Antibody Fv variants against Vibrio tapetis VspR

The starting design is an antibody Fv that sits against a helical surface of VspR, a transcriptional regulator from Vibrio tapetis, using loops from both its heavy and light chains. All structures here are computed, and every binding outcome is a prediction drawn from the modeled interface, not a measurement.

Target sequence: MVCGRYMKPSKKISADMHKLLIEKRMDGFSIVEAREASLSGKAMPNELGKYHQRIYRQIWQLEKKNWLRSEGYGKSKRYFKTAVFESFQFHLKTNNKRSYAAENINSNYSVLVYERNEAQGELEVVLGEIEEYRSLKNRFPELESRLTPFQEDATERSARLLSRVNVLTKVLKTLTEGAKEC

Starting design: VH: QVQLQESGPGLVKPSETLSLTCTVSGGSLGVFQESWIRQPPGKGLEWIGYIGQSGFARYNPSLKSRVTISVDTAKNQFSLNLNSVTAADTAVYYCARSQYQFSNGKALLLGMDVWGQGTPVTVSS VL: DIVMTQSPLSLPVTPGEPASMSCRSSQSLLAYEGVYALDWYLQKPGQSPQLLIYLASNLASGVSDRFSGSGSGTNFTLKISRVEAEDVGVYYCMQKNLLPRTFGPGTKVDIK

Computed backbone of the complex, before any changes:
């Protein structure tokens, strides 16, 4: 067995998909079966139609990534895990899942942890894009006027992502200790 | 006050994989690049690559086919794996951290102001 | 890759006197208006590198104000207003405007 942390790249996956694919180990399932399984053990959502669309969209995104593949047509269409899917270690949160409530954040607020981590990742990518635009401008000086607006747009996006990271970090800090739920 | 400490084997056989870990201690807020740098005996410094807190990494093209940098946020560690080593990979390996400063609508990468002590690695049969 | 050169490669100094060294890049290090992606590091004998100057002219925290950096474009200078015995070591410039980051070959400072 290969040491998992270094030999299996980590990928993020939504809580709904983690429940279906990792926790329930579903494979060869229809969209109806996925929707029913995703609601198991949950309170009925306020807007069931929107919830069903989100489940479908999430499955569609995984198929686009080649993490799922499909067979069949219409109502007989079924989704299967791929070898690419099996090559990853999937996480909802950070890799410190002390599954016995090691971090006891109210489940209503667990989405904020994921949003902060997602924004952090997007910020790091955008900062890398800024460096790449600078590299291209140096390699191809004739592209300066074309690339400068792209670099400026990326810089603005980095500022918005930083704002999201900072706000979510501050909010999560107030929720981890001493704060009462109101 | 952040501290970095390298760890790993000091001797690696040719064709094997060099694996090093940098442990980060001390609290710090911000957006960082965590870098690996090496220095062959009697020679200058060579930048290997960096990794961000989310796992986004960039590498020196001269090593790109052989190098992987990874992060373990639960352990406050980031690691270097260099495959298929030869005697040319004999060096002191350093980890270092730089931070972004955001001001006036600009994202500025500051200098590497925190360095580990360095760990010597010899590639020898 | 951006090639960095430094001169002199060896710099004998006398304590109490000023010292100056230069760093040159093969391409402009302009990152933003008025900001150059050039850092200076000192590696004392047997030690890790330590940051002296970042972004061409900014003094790093805890570093003596005897050190100063200047320059623009492709030409940069590090100055020590009064050399002390503790300043012995190799001074590296590093560019971070492009990937890969590249260091100069170093200026070795020794007491004469």
């Amino acid at each position: 067995m290969v040491c998992g942390r270094y030999m299996k790249p980590s990928k993020k996956i939504s809580a709904d998909m983690h429940k279906l694919l990792i926790e329930k180990r579903m494979d060869g399932f229809s969209i109806v079966e996925a929707r029913e399984a995703s609601l198991s053990g949950k309170a009925m959502p306020n807007e069931l139609g929107k919830y069903h669309q989100r489940i479908y969209r999430q499955i569609w995104q995984l198929e686009k990534k080649n993490w799922l593949r499909s067979e069949g047509y219409g109502k007989s269409k079924r989704y299967f895990k791929t070898a690419v899917f099996e090559s990853f270690q999937f996480h909802l949160k950070t890799n410190n899942k002390r599954s016995y409530a090691a971090e006891n954040i109210n489940s209503n607020y667990s989405v904020l942890v994921y949003e902060r981590n997602e924004a952090q990742g997007e910020l790091e990518v955008v900062l890398g894009e800024i460096e790449e635009y600078r590299s291209l401008k140096n390699r191809f000086p004739e592209l300066e006027s074309r690339l400068t607006p792209f670099q400026e747009d990326a810089t603005e996006r980095s500022a918005r992502l930083l704002s999201r990271v900072n706000v979510l970090t501050k909010v999560l800090k107030t929720l981890t200790e001493g704060a009462k739920e109101c | 006050q952040v501290q970095l400490q390298e760890s790993g084997p000091g001797l690696v056989k040719p064709s094997e994989t060099l694996s090093l870990t940098c442990t980060v201690s001390g609290g710090s807020l911000g957006v960082f690049q965590e870098s690996w740098i090496r220095q062959p005996p009697g020679k200058g410094l060579e930048w290997i690559g960096y990794i961000g807190q989310s796992g986004f990494a960039r590498y020196n093209p001269s090593l790109k086919s052989r190098v992987t940098i990874s992060v373990d946020t639960a352990k406050n560690q980031f690691s270097l794996n260099l495959n298929s080593v030869t005697a040319a990979d004999t060096a002191v390996y350093y980890c270092a951290r730089s931070q972004y400063q955001f001001s006036n609508g600009k994202a500025l990468l500051l200098g590497m102001d925190v360095w580990g002590q360095g760990t010597p690695v010899t590639v020898s049969s | 890759d951006i090639v960095m050169t430094q001169s002199p490669l060896s710099l004998p100094v006398t304590p109490g006197e000023p010292a100056s060294m230069s760093c040159r890049s093969s391409q402009s290090l302009l990152a933003y208006e008025g900001v150059y992606a050039l850092d200076w590091y000192l590696q004392k004998p047997g030690q890790s590198p330590q940051l002296l100057i970042y972004l061409a002219s900014n003094l790093a925290s805890g570093v003596s104000d005897r050190f100063s950096g200047s320059g623009s474009g492709t030409n940069f200078t590090l100055k020590i207003s009064r050399v002390e015995a503790e300043d012995v070591g190799v001074y590296y410039c590093m560019q971070k405007n492009l990937l890969p980051r590249t260091f100069g070959p170093g200026t070795k400072v020794d007491i004469k």

Binder residues carry H: (heavy) or L: (light), and residues without a prefix belong to the target. Numbering runs sequentially along each chain.

In CDR-H2, H:Gln53 and H:Ser54 hydrogen-bond to Glu124, and H:Gln53 also bonds to Gln120. H:Phe56 lies across Glu124, Val125 and Gly128, while H:Arg58 pairs with Glu132. Glu131 takes hydrogen bonds from H:Gln33 and H:Tyr100 and a salt bridge from L:Arg101. In CDR-H3, H:Tyr100 and H:Phe102 cover Leu127, with H:Phe102 extending to Leu162. The light chain also meets Arg134 and Ser135.

1. H:K106F leaves predicted binding about the same. This CDR-H3 lysine only grazes Thr155, and the phenylalanine does likewise, although the pose shifts. The ring apparently finds little surface to cover, and the lysine stays.

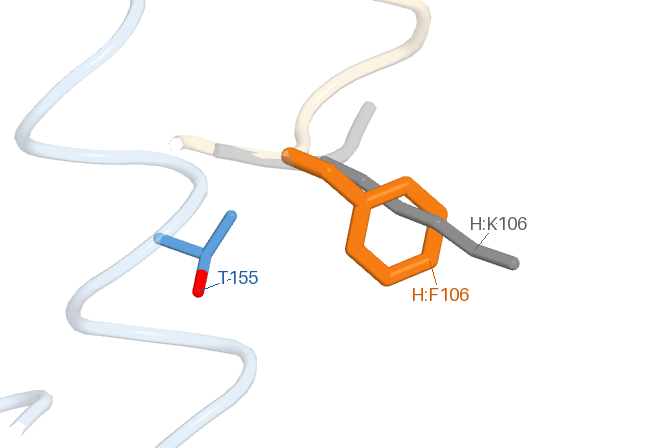
H:K106F beside Thr155, with the old side chain in gray, the new one in orange and the target in blue. The close-ups each come from a single predicted structure, whose polar contacts are dashed; the description keeps to bonds found in a majority of the models.

2. H:S54D brings a large predicted loss. The CDR-H2 serine hydrogen-bonds to Glu124 through both backbone and side-chain contacts, whereas the aspartate variant cannot be placed reliably. A likely cause is that a hydroxyl donor gives way to a negative charge right beside the target's carboxylate.

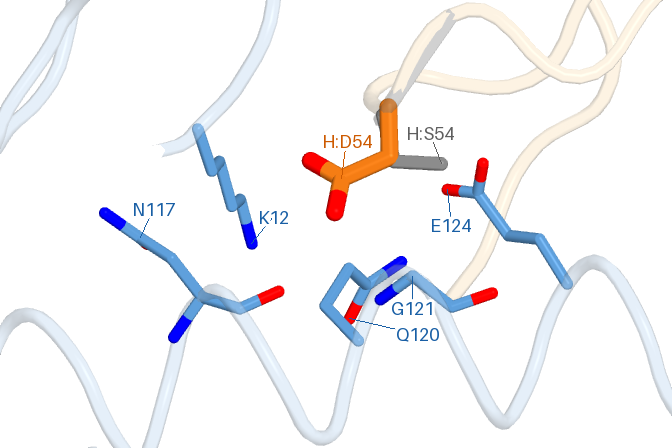
H:S54D laid onto the earlier design's pose, with Lys12, Asn117, Gln120, Gly121 and Glu124.

3. H:S54N gives a predicted loss. Its pose is also uncertain, so whether it keeps the serine's bonds to Glu124 is unknown. Asparagine is neutral and can donate hydrogen bonds, which may be why it costs less than aspartate. That both lose suggests serine's size and geometry matter as well as charge.

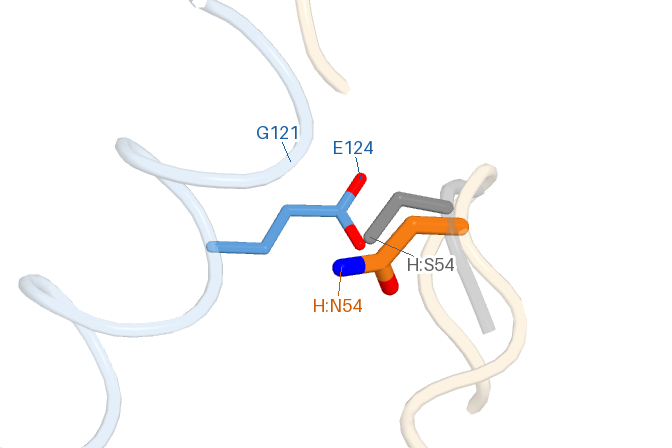
H:S54N with Gly121 and Glu124.

4. With H:G52I, the predicted loss is large. The glycine, also in CDR-H2, makes only glancing contact with Glu124, and the variant has no dependable pose. A branched side chain may crowd the loop or disturb the backbone shape that presents H:Gln53 and H:Ser54 to the target.

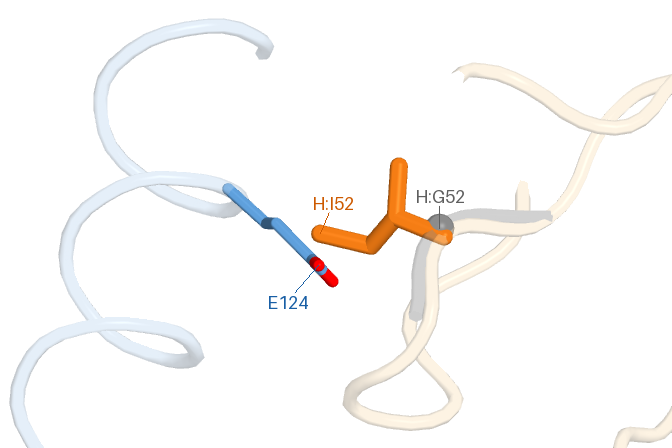
H:G52I superimposed on the earlier design's pose, next to Glu124.

5. L:Y32L makes no appreciable difference to predicted binding. The CDR-L1 tyrosine skims Ile130, Arg134, Gln151 and Thr155, while the leucine holds no consistent contact. The pose moves and H:Tyr100 loses its hydrogen bond to Glu131, suggesting that neither this bond nor the light-chain ring is essential here. The mutation is not kept.

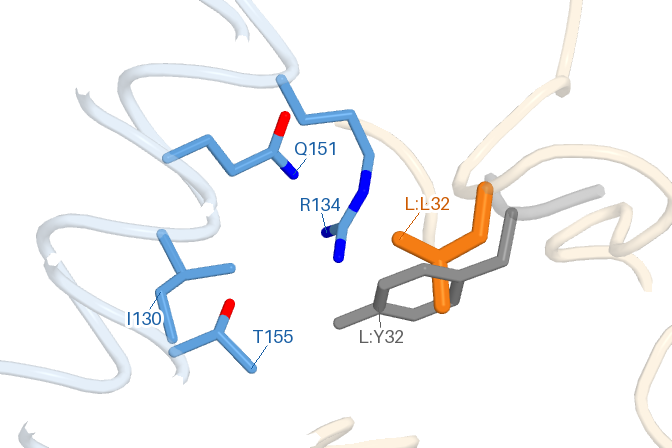
L:Y32L with Ile130, Arg134, Gln151 and Thr155.

6. H:G52H results in a predicted loss. Glycine's light contact with Glu124 gives way to an uncertain pose. Histidine costs less than isoleucine, perhaps because a flat ring is easier to accommodate than a branch close to the backbone, but the contacts cannot settle this.

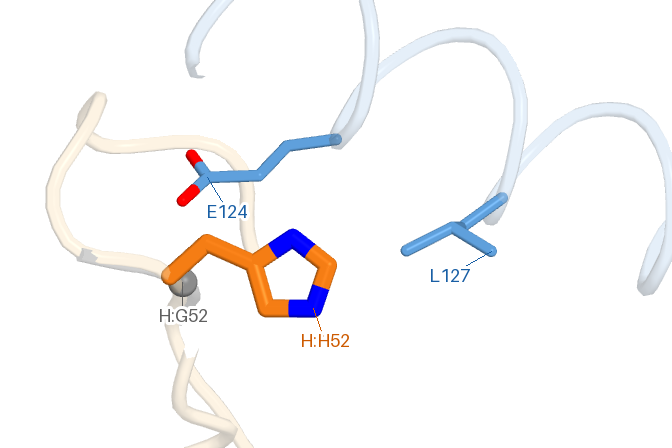
H:G52H near Glu124 and Leu127.

7. H:G52R produces a large predicted loss. Although the glycine lies by Glu124, a possible salt-bridge partner, the arginine variant yields no trustworthy pose. Aliphatic, aromatic and charged replacements all lose, which points to a need for glycine's small size or backbone freedom. The starting design remains the best design so far.

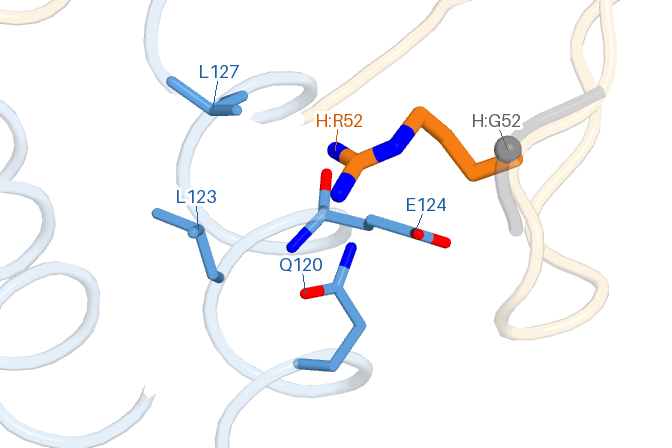
H:G52R laid onto the earlier design's pose, with Gln120, Leu123, Glu124 and Leu127.

8. H:F56Y gives a predicted gain and becomes the best design so far. The CDR-H2 phenylalanine rests on Glu124, Val125 and Gly128, and the tyrosine rests on Glu124 and Val125. Its hydroxyl may suit the partly polar surroundings, but no new hydrogen bond appears, and the contacts do not explain the gain.

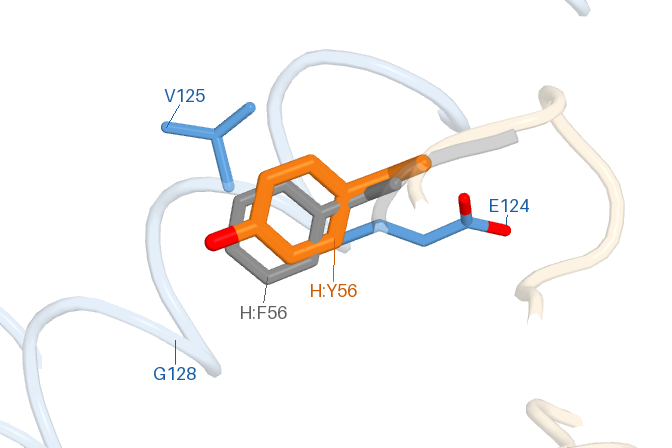
H:F56Y against Glu124, Val125 and Gly128.

9. H:Y100S, added to the H:F56Y design, leads to a predicted loss. The CDR-H3 tyrosine covers Leu127 and bonds to Glu131, whereas serine scarcely reaches Leu127 and Leu162. The binder shifts, bringing H:Leu29 against Lys173 and H:Val31 against Leu162 and Val165. Meanwhile H:Gln33 loses its bond to Glu131, H:Ser54 its packing against Gln120, and H:Phe102 its packing against Leu127. The new contacts seem not to make up for uncovering Leu127 and thinning the bonds to Glu131, and the tyrosine stays.

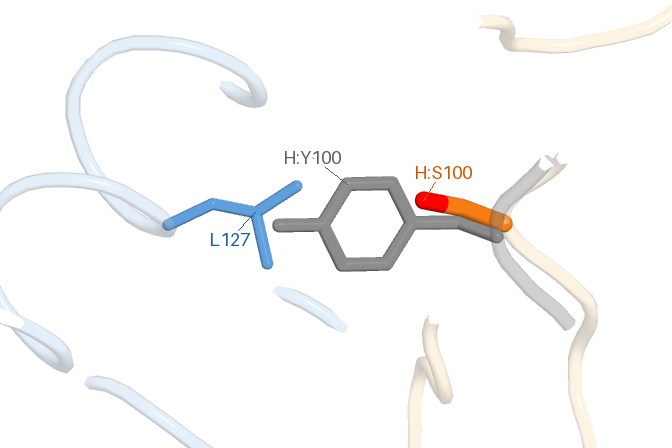
H:Y100S beside Leu127, with the old binder laid onto the new pose.

10. H:A107V yields a predicted gain and joins H:F56Y in the best design so far. The CDR-H3 alanine only brushes Leu127, Ile130 and Thr155, but valine settles against Leu127, Ser158, Ala159 and Leu162. Its extra methyl groups probably fill out this largely nonpolar patch. As the pose adjusts, H:Tyr50 replaces H:Gln33 and H:Tyr100 as a hydrogen-bond partner of Glu131, H:Tyr56 reaches Gly128, and H:Phe102 gives up Leu127 and meets Ala159. These rearrangements may also contribute.

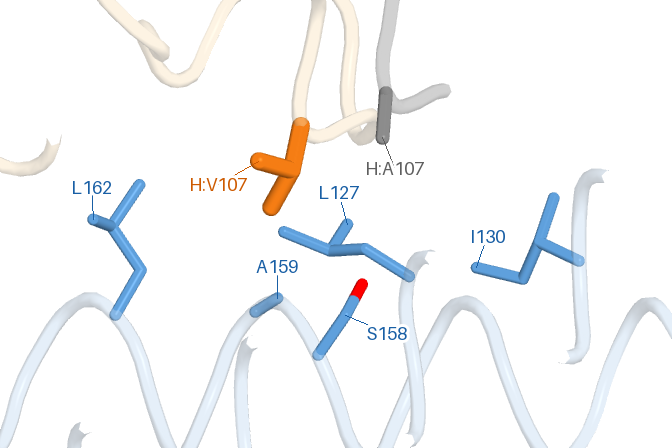
H:A107V with Leu127, Ile130, Ser158, Ala159 and Leu162.

11. For L:L99K, the prediction is a loss. The CDR-L3 leucine lightly touches Glu131, and the lysine forms no lasting contact with the target, despite its complementary charge. The shifted pose adds hydrogen bonds to Arg134 from L:Ala31 and L:Tyr32, without rescuing the variant. Glu131 is already paired with L:Arg101, so another positive charge may lack a partner. The leucine is retained.

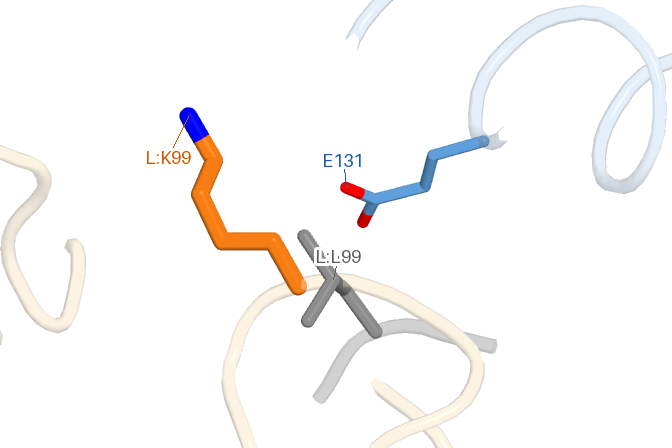
L:L99K near Glu131.

12. H:F102L brings a predicted gain and is carried forward with H:F56Y/A107V. Both the old and new CDR-H3 side chains rest on Ala159, but the pose changes, bringing L:Tyr32 against Thr155 and L:Leu99 against Glu131. The smaller leucine plausibly preserves the nonpolar contact while letting the light chain sit closer.

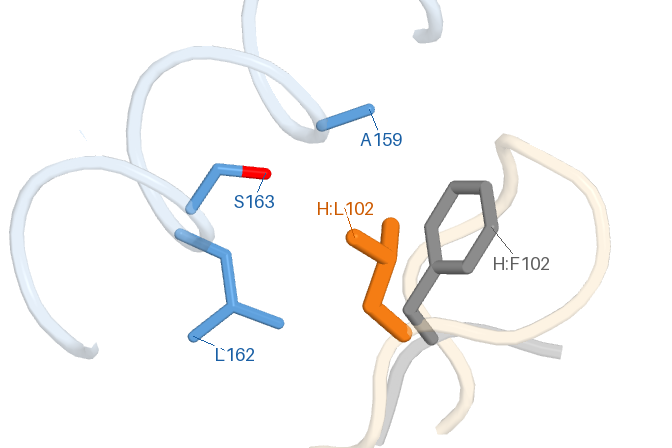
H:F102L with Ala159, Leu162 and Ser163.

13. H:Y56F, which restores the starting residue, is predicted to be neutral against the best design so far. Both rings lie across Glu124, Val125 and Gly128, and the phenylalanine variant adds a backbone hydrogen bond to Glu124. Tyrosine's earlier advantage thus seems to depend on the surrounding design, with the ring doing most of the work here. H:Tyr56 stays.

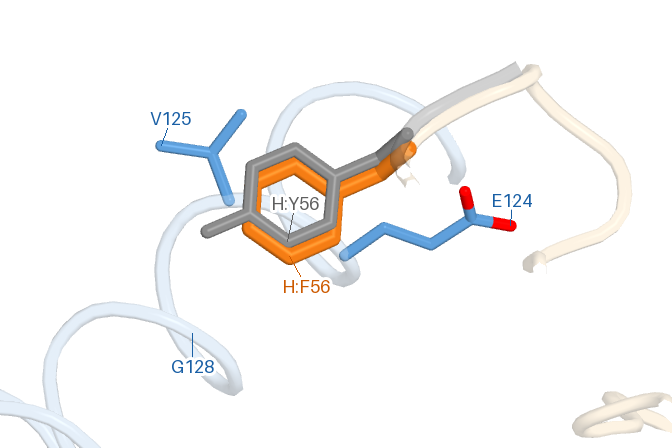
H:Y56F against Glu124, Val125 and Gly128.

14. After H:G105A, predicted binding is essentially unchanged. At this CDR-H3 position, glycine and alanine alike make only faint contact with Thr155 and Ala159. A methyl group appears to fit without adding useful packing, and the glycine is kept.

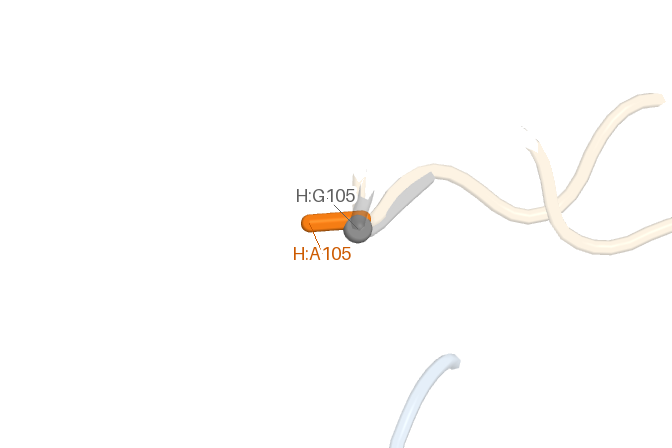
H:G105A, with no target residue close enough to be drawn.

The best design overall carries H:F56Y/F102L/A107V. It shows a large predicted gain over the start, and its interface is modeled with confidence.

Final design: VH: QVQLQESGPGLVKPSETLSLTCTVSGGSLGVFQESWIRQPPGKGLEWIGYIGQSGYARYNPSLKSRVTISVDTAKNQFSLNLNSVTAADTAVYYCARSQYQLSNGKVLLLGMDVWGQGTPVTVSS VL: DIVMTQSPLSLPVTPGEPASMSCRSSQSLLAYEGVYALDWYLQKPGQSPQLLIYLASNLASGVSDRFSGSGSGTNFTLKISRVEAEDVGVYYCMQKNLLPRTFGPGTKVDIK

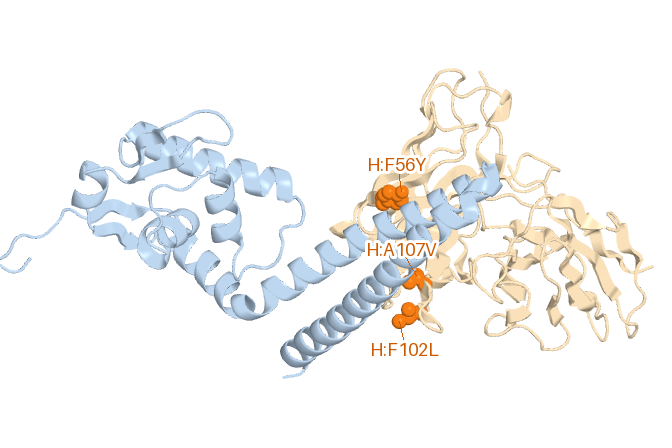
The whole final complex, with the target in pale blue, the binder in pale orange and the side chains of H:F56Y/F102L/A107V as orange spheres.

Against VspR, the predictions favor well-fitted nonpolar side chains over the patch formed by Leu127, Ala159 and Leu162. That means valine rather than alanine at H:107, leucine rather than phenylalanine at H:102, and the tyrosine ring rather than serine at H:100. In the final model, H:Val31 extends this coverage to Leu123 and Val165, and H:Leu29 meets Thr169 and Lys173, though neither position is varied.

Along the target's acidic stretch, the predictions favor a compact CDR-H2, with glycine at H:52, serine at H:54 to bond with Glu124, and an aromatic ring at H:56, where tyrosine does at least as well as phenylalanine. The model also places H:Gln53 on Gln120, H:Tyr50 and L:Arg101 on Glu131, and H:Arg58 on both Glu131 and Glu132. These contacts suggest a need for hydrogen-bond donors and positive charges at those positions, but no variant tests them.

The changes predicted to hurt are bulk at H:52, aspartate or asparagine at H:54, trimming H:100 to serine, and lysine at L:99. A nearby glutamate is not reason enough to add a positive charge. The mutations tried at the lightly engaged positions H:105, H:106 and L:32 offer no predicted gain.